# Nanobody design against an archaeal antibiotic biosynthesis monooxygenase

Target monooxygenase: MTITLIATMSIREGMMEDAKKALKEGVPKVLANEPGLLEYSPHTVGGKGNENLIIFYEIYKDQEAQKIHGENQRKFDFMHTFGRYVDRNVPVDFKFCSKIL

Starting nanobody, numbered sequentially along its chain: QVQLQESGGGLVQAGGSLRLSCAASGRTFSYMYLGWFRQAPGKEREFVAAVETIFDYTYNADSVKGRFTISRDNAKNTVSLQMNSLKPEDTAVYYCAAGTSSGFSSDDYDYWGQGTQVTVSS

The predicted pose of the binder on its target:
């Protein structure tokens, strides 16, 4: 059974374009190295007040794929670079989801 | 489901140190807040410290900043609380907790351990 995660994080004021650049470079490398990571896509969020938000939409093949991804986060240089742009004063939110259909 | 078991509590003199440990089992230990709370007799359970598992950012209650350090070992699926310069007011039952929301309130945590007693004598 697949595992769906929506993670919401806030980018530091003025850092969104740098954050996007880091994601554009790093996300394809993560996907290429993790065949069990079926979806790994960051999104900006529309609407007033959401200018600094990024939502990751993530689908794992199974629990083993999720474990592998968690272990790999420390290995991918882009996570250290991208993390510099994240506003730690706004805690990351995690929602594990189940498909209705 | 996450199952949590604390260890390392005990009796210590003021100024001393203890290290609490929390073993997690069950589902994958990713994308969570892992935290420590404490409850003294007659008081509400209060936040002590937390770590989030993406960036390893840590958060401490003001009352323990500079004295307590939360850390985790992803390979062993454990989270630890190093408690230095202990004071009698640190006496409490300490609880390990896990949740997926940002975590300074006990309401933000879905999974709880049984607790371990820390007693600091003057």
């Amino acid at each position: 059974m697949t595992i769906t995660l929506i993670a919401t994080m806030s980018i530091r004021e003025g850092m969104m374009e740098d954050a996007k650049k880091a994601l554009k470079e790093g996300v394809p490398k993560v996907l290429a190295n993790e065949p069990g990571l079926l979806e790994y896509s960051p999104h900006t969020v529309g609407g007033k007040g959401n200018e600094n938000l990024i939502i990751f939409y993530e689908i794992y093949k199974d629990q083993e794929a999720q474990k592998i991804h968690g272990e790999n986060q420390r290995k991918f240089d882009f996570m250290h670079t991208f993390g510099r742009y994240v506003d730690r004063n706004v805690p990351v939110d995690f929602k594990f989801c189940s498909k209705i259909l | 489901q996450v199952q949590l078991q604390e260890s390392g509590g005990g009796l210590v003199q003021a100024g001393g140190s203890l290290r609490l440990s929390c073993a997690a089992s069950g589902r994958t230990f990713s994308y969570m807040y892992l935290g420590w709370f404490r409850q003294a007799p007659g008081k509400e359970r209060e936040f002590v410290a937390a770590v989030e598992t993406i960036f390893d950012y840590t958060y401490n209650a003001d009352s323990v900043k500079g004295r307590f350090t939360i850390s985790r070992d992803n390979a062993k699926n454990t989270v630890s609380l190093q408690m230095n310069s202990l004071k009698p007011e640190d006496t409490a039952v300490y609880y390990c907790a896990a949740g997926t929301s940002s975590g300074f309130s006990s309401d933000d945590y879905d999974y709880w351990g049984q607790g371990t007693q820390v007693t600091v004598s003057s």

All structures and outcomes here come from computational prediction, not measurement, and real binding may differ.

## Round 1: Y57W

When Y57W is introduced into CDR2 of the starting binder, predicted binding improves. The tyrosine rests against target R88 and hydrogen-bonds to the backbone of target G83. Tryptophan gives up that bond, keeps R88 and reaches target V86, suggesting that a broad ring suits this partly nonpolar patch. Y57W enters the baseline, the best design so far.

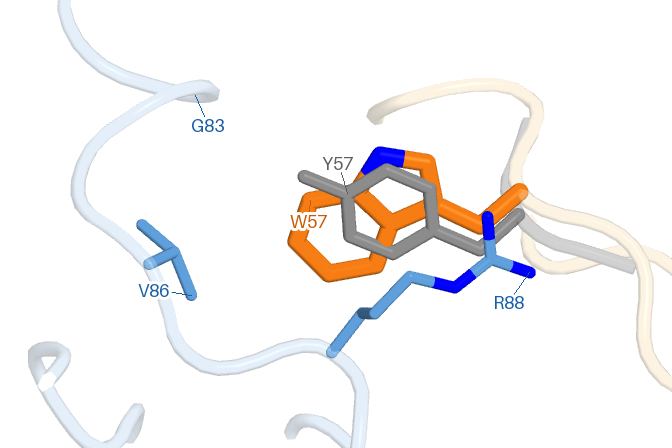
Y57W beside target G83, V86 and R88, with the old side chain gray, the new one orange and target residues blue. Each close-up shows one of several predicted models, with close polar atoms joined by dashes; a bond that most other predictions lack is treated as absent in the text.

## Round 2: E52D + F55Y

The thing to know about E52D + F55Y is that it greatly strengthens the predicted interaction. The pose shifts, and in CDR2 the shorter D52 settles against target F94. Binder F55 lies on target M79, F82 and G83, whereas Y55 sits among target A7, M9, Q73, M79 and F94 and hydrogen-bonds to target E58. A hydroxyl plausibly suits this greasy pocket because it offers the acid a partner, though neither substitution is tested alone. Both are carried forward.

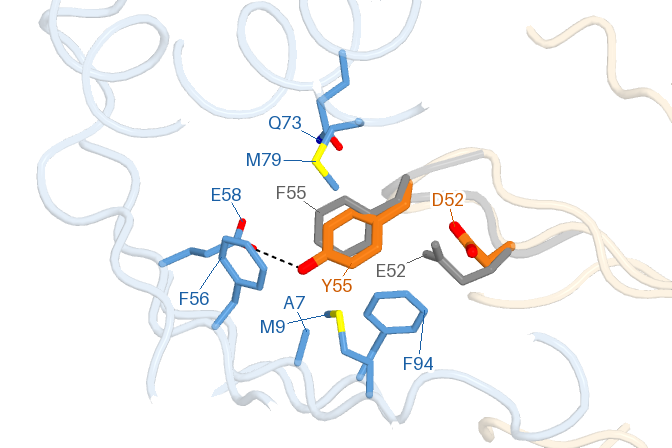
F55Y and E52D near target A7, M9, E58, M79 and F94, with the old binder laid onto the new pose.

## Round 3: M32S + I54Y + Y59R

For the M32S + I54Y + Y59R variant, predicted affinity falls relative to the baseline. In CDR1, serine keeps methionine's contact with target F94 but not F96. In CDR2, Y54 also leaves F96 and hydrogen-bonds to target E58 and Y60, while R59 trades target R88 for N89. Binder Y55 loses its E58 bond, so the two tyrosines may compete. The baseline stands.

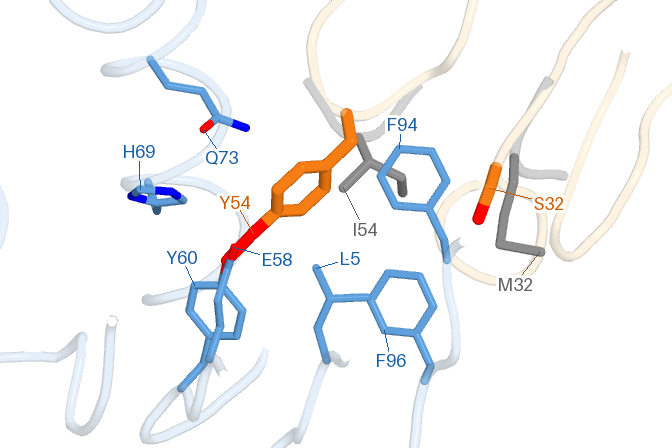
I54Y and M32S near target E58, Y60, F94 and F96.

## Round 4: F104L

F104L is expected to leave the binder holding the target less tightly. In CDR3, phenylalanine spans target N89, V90 and P91, while leucine reaches only P91. A flat ring probably covers this loop better than a smaller, branched side chain. F104 stays.

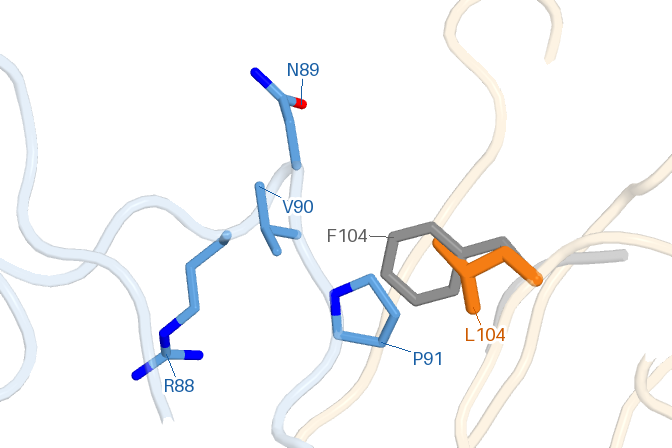
F104L beside target N89, V90 and P91.

## Round 5: D56E + S102G

As a result of D56E + S102G, much predicted affinity is lost. In CDR2, glutamate preserves aspartate's salt bridge to target R74. In CDR3, glycine gives up serine's hydrogen bonds to the backbone of target V92 and F94, and its contact with D93. Losing that hold on the target strand is the likelier cause, though it is not isolated. Neither is kept.

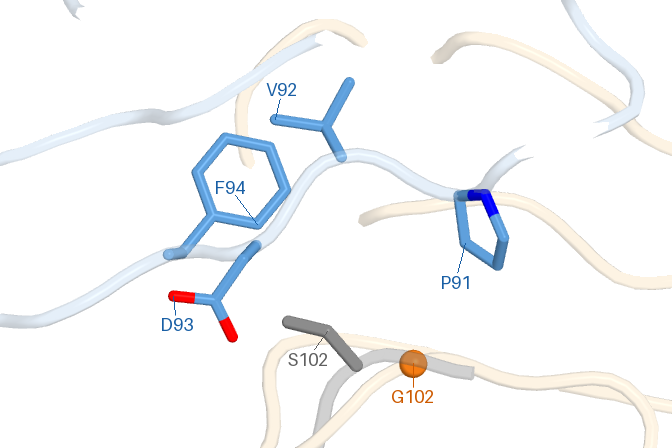
S102G beside target V92, D93 and F94.

## Round 6: Y33F + Y55S

For the Y33F + Y55S variant, the computed strength of binding shrinks sharply. In CDR1, phenylalanine loses tyrosine's hydrogen bond to the target V92 backbone and its contact with target F94. Binder S55 makes no lasting contact, vacating the pocket around target E58. Either loss could be costly, and both tyrosines stay.

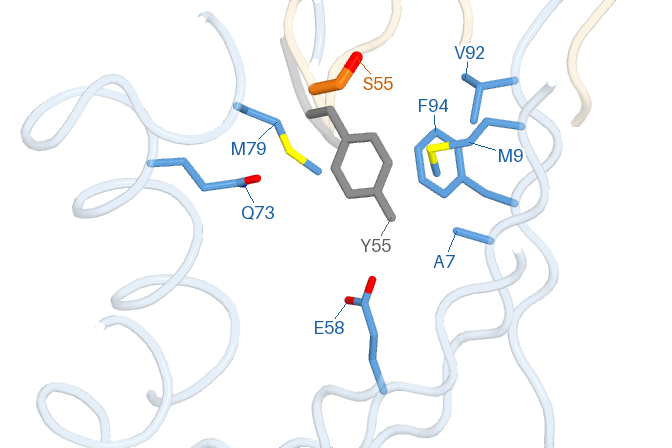
Y55S near target A7, M9, E58 and M79.

## Round 7: M32I + Y59I

When M32I + Y59I is introduced, predicted binding declines steeply. Binder I32 touches target F94 and F96, as methionine does. Binder I59 meets target P91 instead of R88, and the backbone of binder T58 loses its hydrogen bond to R88. The loosened hold on this loop may contribute, but a cost from isoleucine's branching at 32 is also possible. The baseline is unchanged.

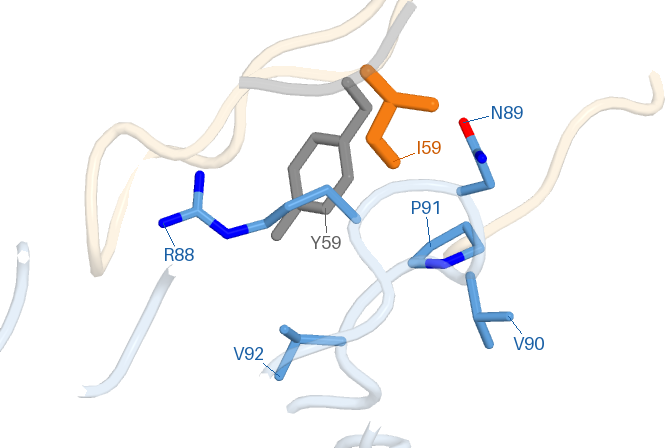
Y59I beside the target loop from R88 to V92.

## Round 8: I54P + S102G

The notable thing about I54P + S102G is that it greatly weakens the modelled interaction. Binder P54 retains isoleucine's contacts with target F94 and F96, although proline constrains the backbone. Binder G102 again forfeits the bonds to target V92 and F94. The repeat points toward serine's hydroxyl mattering, without clearing proline. Both are dropped.

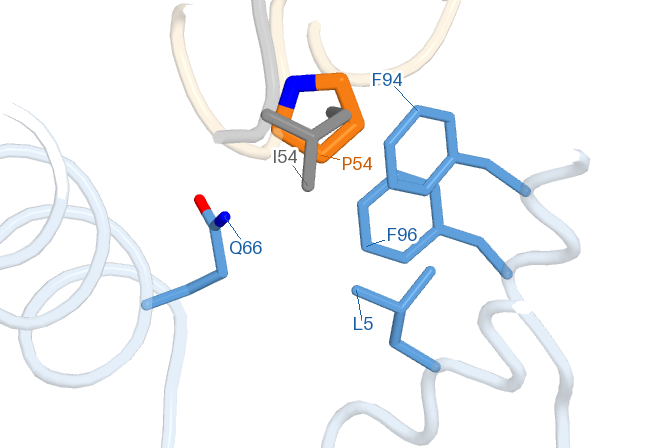
I54P near target L5, F94 and F96.

## Round 9: S101R

For the S101R variant, predicted affinity stays about level. Neither serine nor arginine at this CDR3 position makes lasting contact with the target, which probably explains why the extra bulk and charge are tolerated. The baseline keeps serine.

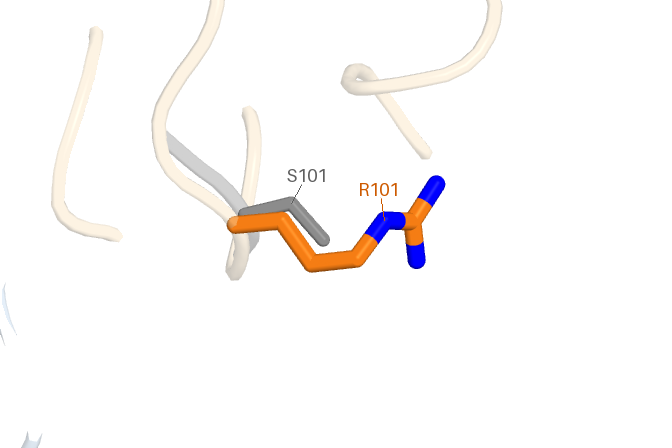
S101R, with no target residue close enough to be drawn.

## Round 10: D52N + F104Y

D52N + F104Y is predicted to leave the binder far less tightly bound. Binder N52 still touches target F94. Binder Y104 gains a hydrogen bond to the target N89 backbone but loses contact with V90. Binder Y55 also loses target A7 and its E58 bond, so these modest chemical changes may unsettle the pocket. Neither is adopted.

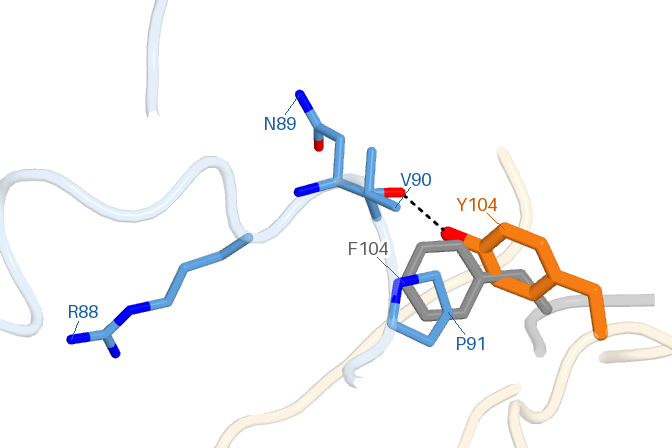
F104Y beside target N89, V90 and P91.

## Round 11: G103P

G103P brings a large loss of predicted affinity. Proline presses on target P91, which this CDR3 glycine only grazes. However, binder W57 loses target F82 and G83, and binder T58 loses its bond to target R88. The loop may need glycine's small size or backbone freedom for the binder to seat well. Glycine stays.

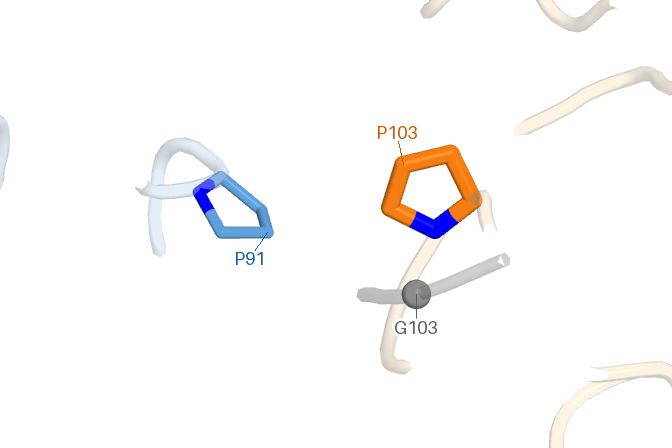
G103P beside target P91, with the old binder laid onto the new pose.

## Round 12: Y33R

For the Y33R variant, the expected strength of binding shrinks drastically. Tyrosine lies against target F94 and hydrogen-bonds to the target V92 backbone. With arginine, the complex cannot be placed reliably, so its contacts are unknown. A flexible, charged side chain is presumably a poor replacement for the ring here. Y33 remains.

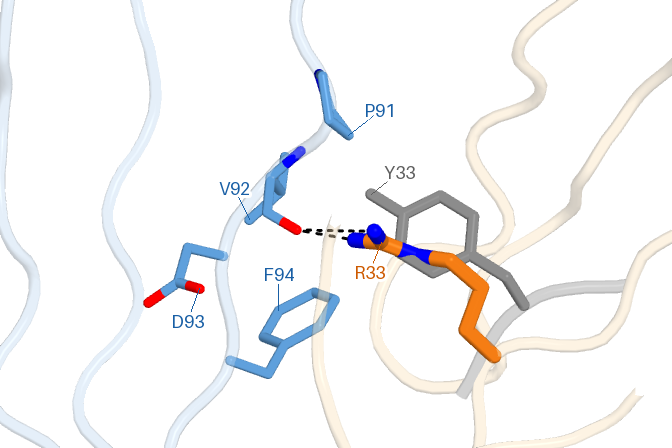
Y33R near target P91, V92 and F94.

## Round 13: Y33F + D52P + I54R

With Y33F + D52P + I54R, predicted binding declines markedly. Binder F33 touches target V92 and F94 but lacks the hydroxyl that bonds to the backbone, and binder P52 moves from F94 to V92. Binder R54 leaves target F96 and forms a salt bridge with target E58. That pairing may come at the expense of others, since binder Y55 loses its E58 bond and binder D56 its salt bridge to target R74. None is kept.

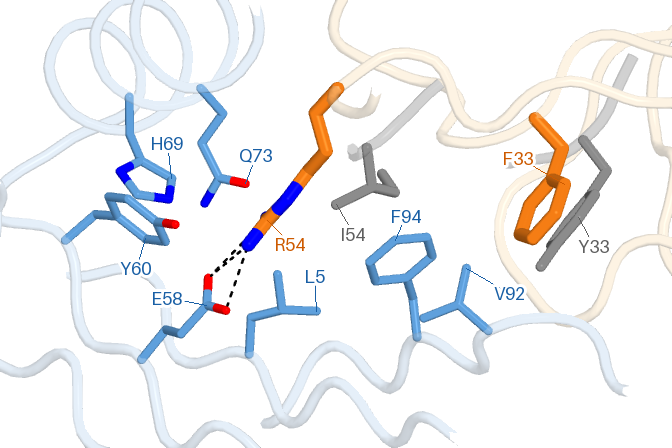
I54R and Y33F near target E58, V92 and F94.

## Round 14: Y59W + F104W

The main point about Y59W + F104W is that it weakens the computed interaction considerably. Binder W59 extends from target R88 across V90, P91 and V92 and bonds to the R88 backbone. Binder W104 keeps target V90 and P91 but loses N89, and binder S102 swaps its bond to the target F94 backbone for one to D93. Two large rings may crowd the loop, but the contacts do not clearly explain so large a drop. The baseline holds.

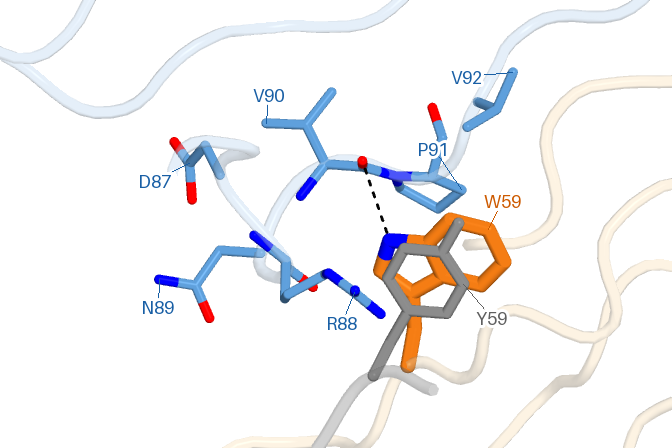
Y59W along target R88, V90, P91 and V92.

## Round 15: I54N

For the I54N variant, predicted affinity falls far below the baseline. Asparagine keeps target F94 but loses F96, while binder Y55 slips from target A7 and binder W57 from target F82. A polar amide probably fits these aromatic rings poorly, with effects that spread along CDR2. Isoleucine stays.

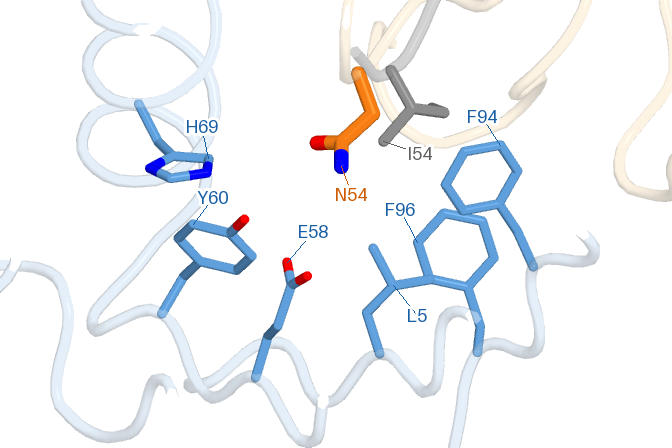
I54N near target L5, F94 and F96.

## Round 16: D52S + D56N + G103D

D52S + D56N + G103D is expected to make the binder hold much less tightly. Binder S52 loses target F94, binder N56 touches target R74 without the charge for a salt bridge, and binder D103 finds no stable partner. The pose shifts and binder Y55 loses its bond to target E58, so no single cause stands out. All are discarded.

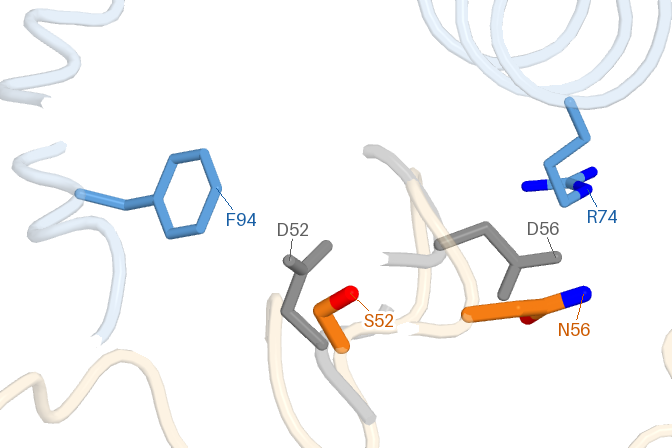
D56N and D52S near target R74 and F94.

## Round 17: I54Y + D56W

As a result of I54Y + D56W, predicted affinity drops substantially. Binder Y54 again exchanges target F96 for hydrogen bonds to target E58 and Y60. Binder W56 only brushes target R74, ending the salt bridge. Binder Y55 loses target A7 but not its E58 bond, so competition for that acid cannot be the general explanation for I54Y variants. The baseline is retained.

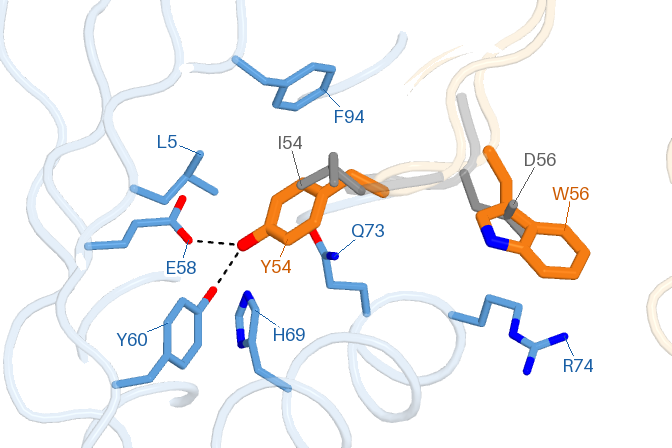
I54Y and D56W near target E58, Y60, R74 and F94.

## Round 18: M32L + S101R + D108L

For the M32L + S101R + D108L variant, the predicted strength of binding grows. Binder L32 meets target F94 and F96, as methionine does, while CDR3 positions 101 and 108 make no lasting target contact before or after. The contacts therefore do not explain the gain. S101R alone makes little difference, which hints at a snugger leucine at 32 or an indirect effect of 108. All three are carried forward.

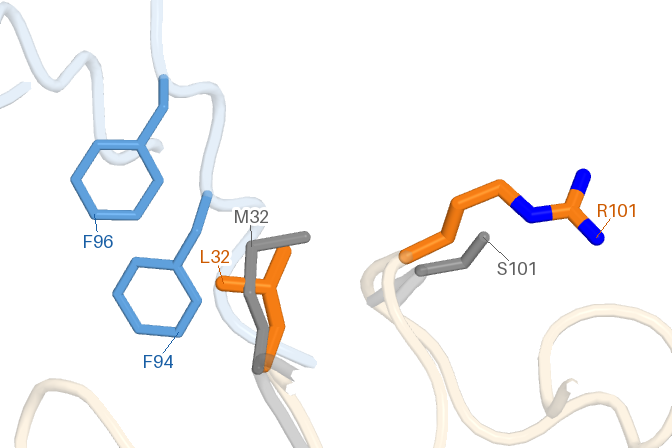
M32L and S101R, shown with target F94 and F96.

## The best design

The best design carries M32L + E52D + F55Y + Y57W + S101R + D108L. It is predicted to bind far better than the starting nanobody, with a confidently modelled interface.

Its sequence: QVQLQESGGGLVQAGGSLRLSCAASGRTFSYLYLGWFRQAPGKEREFVAAVDTIYDWTYNADSVKGRFTISRDNAKNTVSLQMNSLKPEDTAVYYCAAGTRSGFSSDLYDYWGQGTQVTVSS

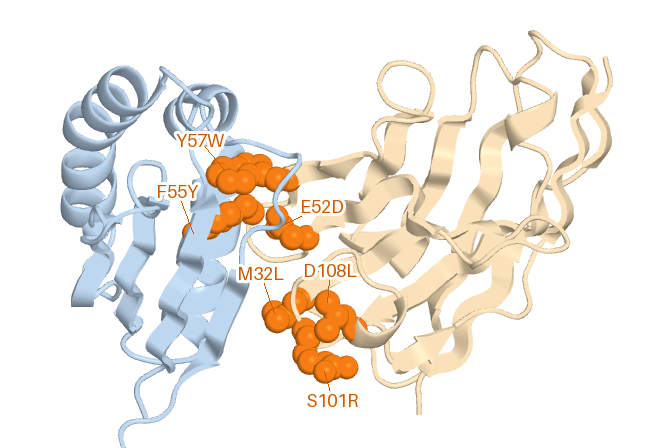
The whole final complex, with the target pale blue, the binder pale orange and side chains that differ from the start as orange spheres.

## What the target wants

The predictions favor an interface led by CDR2. Binder Y55 fills the pocket at target A7, M9 and M79 and offers a hydroxyl to E58. Binder W57 spreads a large ring over target M9, M79, F82, G83, V86, R88 and V92. Aspartate is favored at binder 56, opposite target R74, and at binder 52, though both are changed only in combinations.

Target F94 and F96 appear to prefer aliphatic partners, leucine at binder 32 and isoleucine at 54. The backbone of target V92 and F94 takes hydrogen bonds from the hydroxyls of binder Y33 and S102. Along the target's R88 to V92 loop, the models favor binder Y59 and F104, with glycine at 103. Binder 101 tolerates serine or arginine.

The predictions argue against polar residues at binder 54, arginine at 33, proline at 103 and leucine at 104. They also discourage chasing new hydrogen bonds or salt bridges at the cost of the existing fit, since variants that add them while unseating Y55 are consistently predicted to bind more weakly.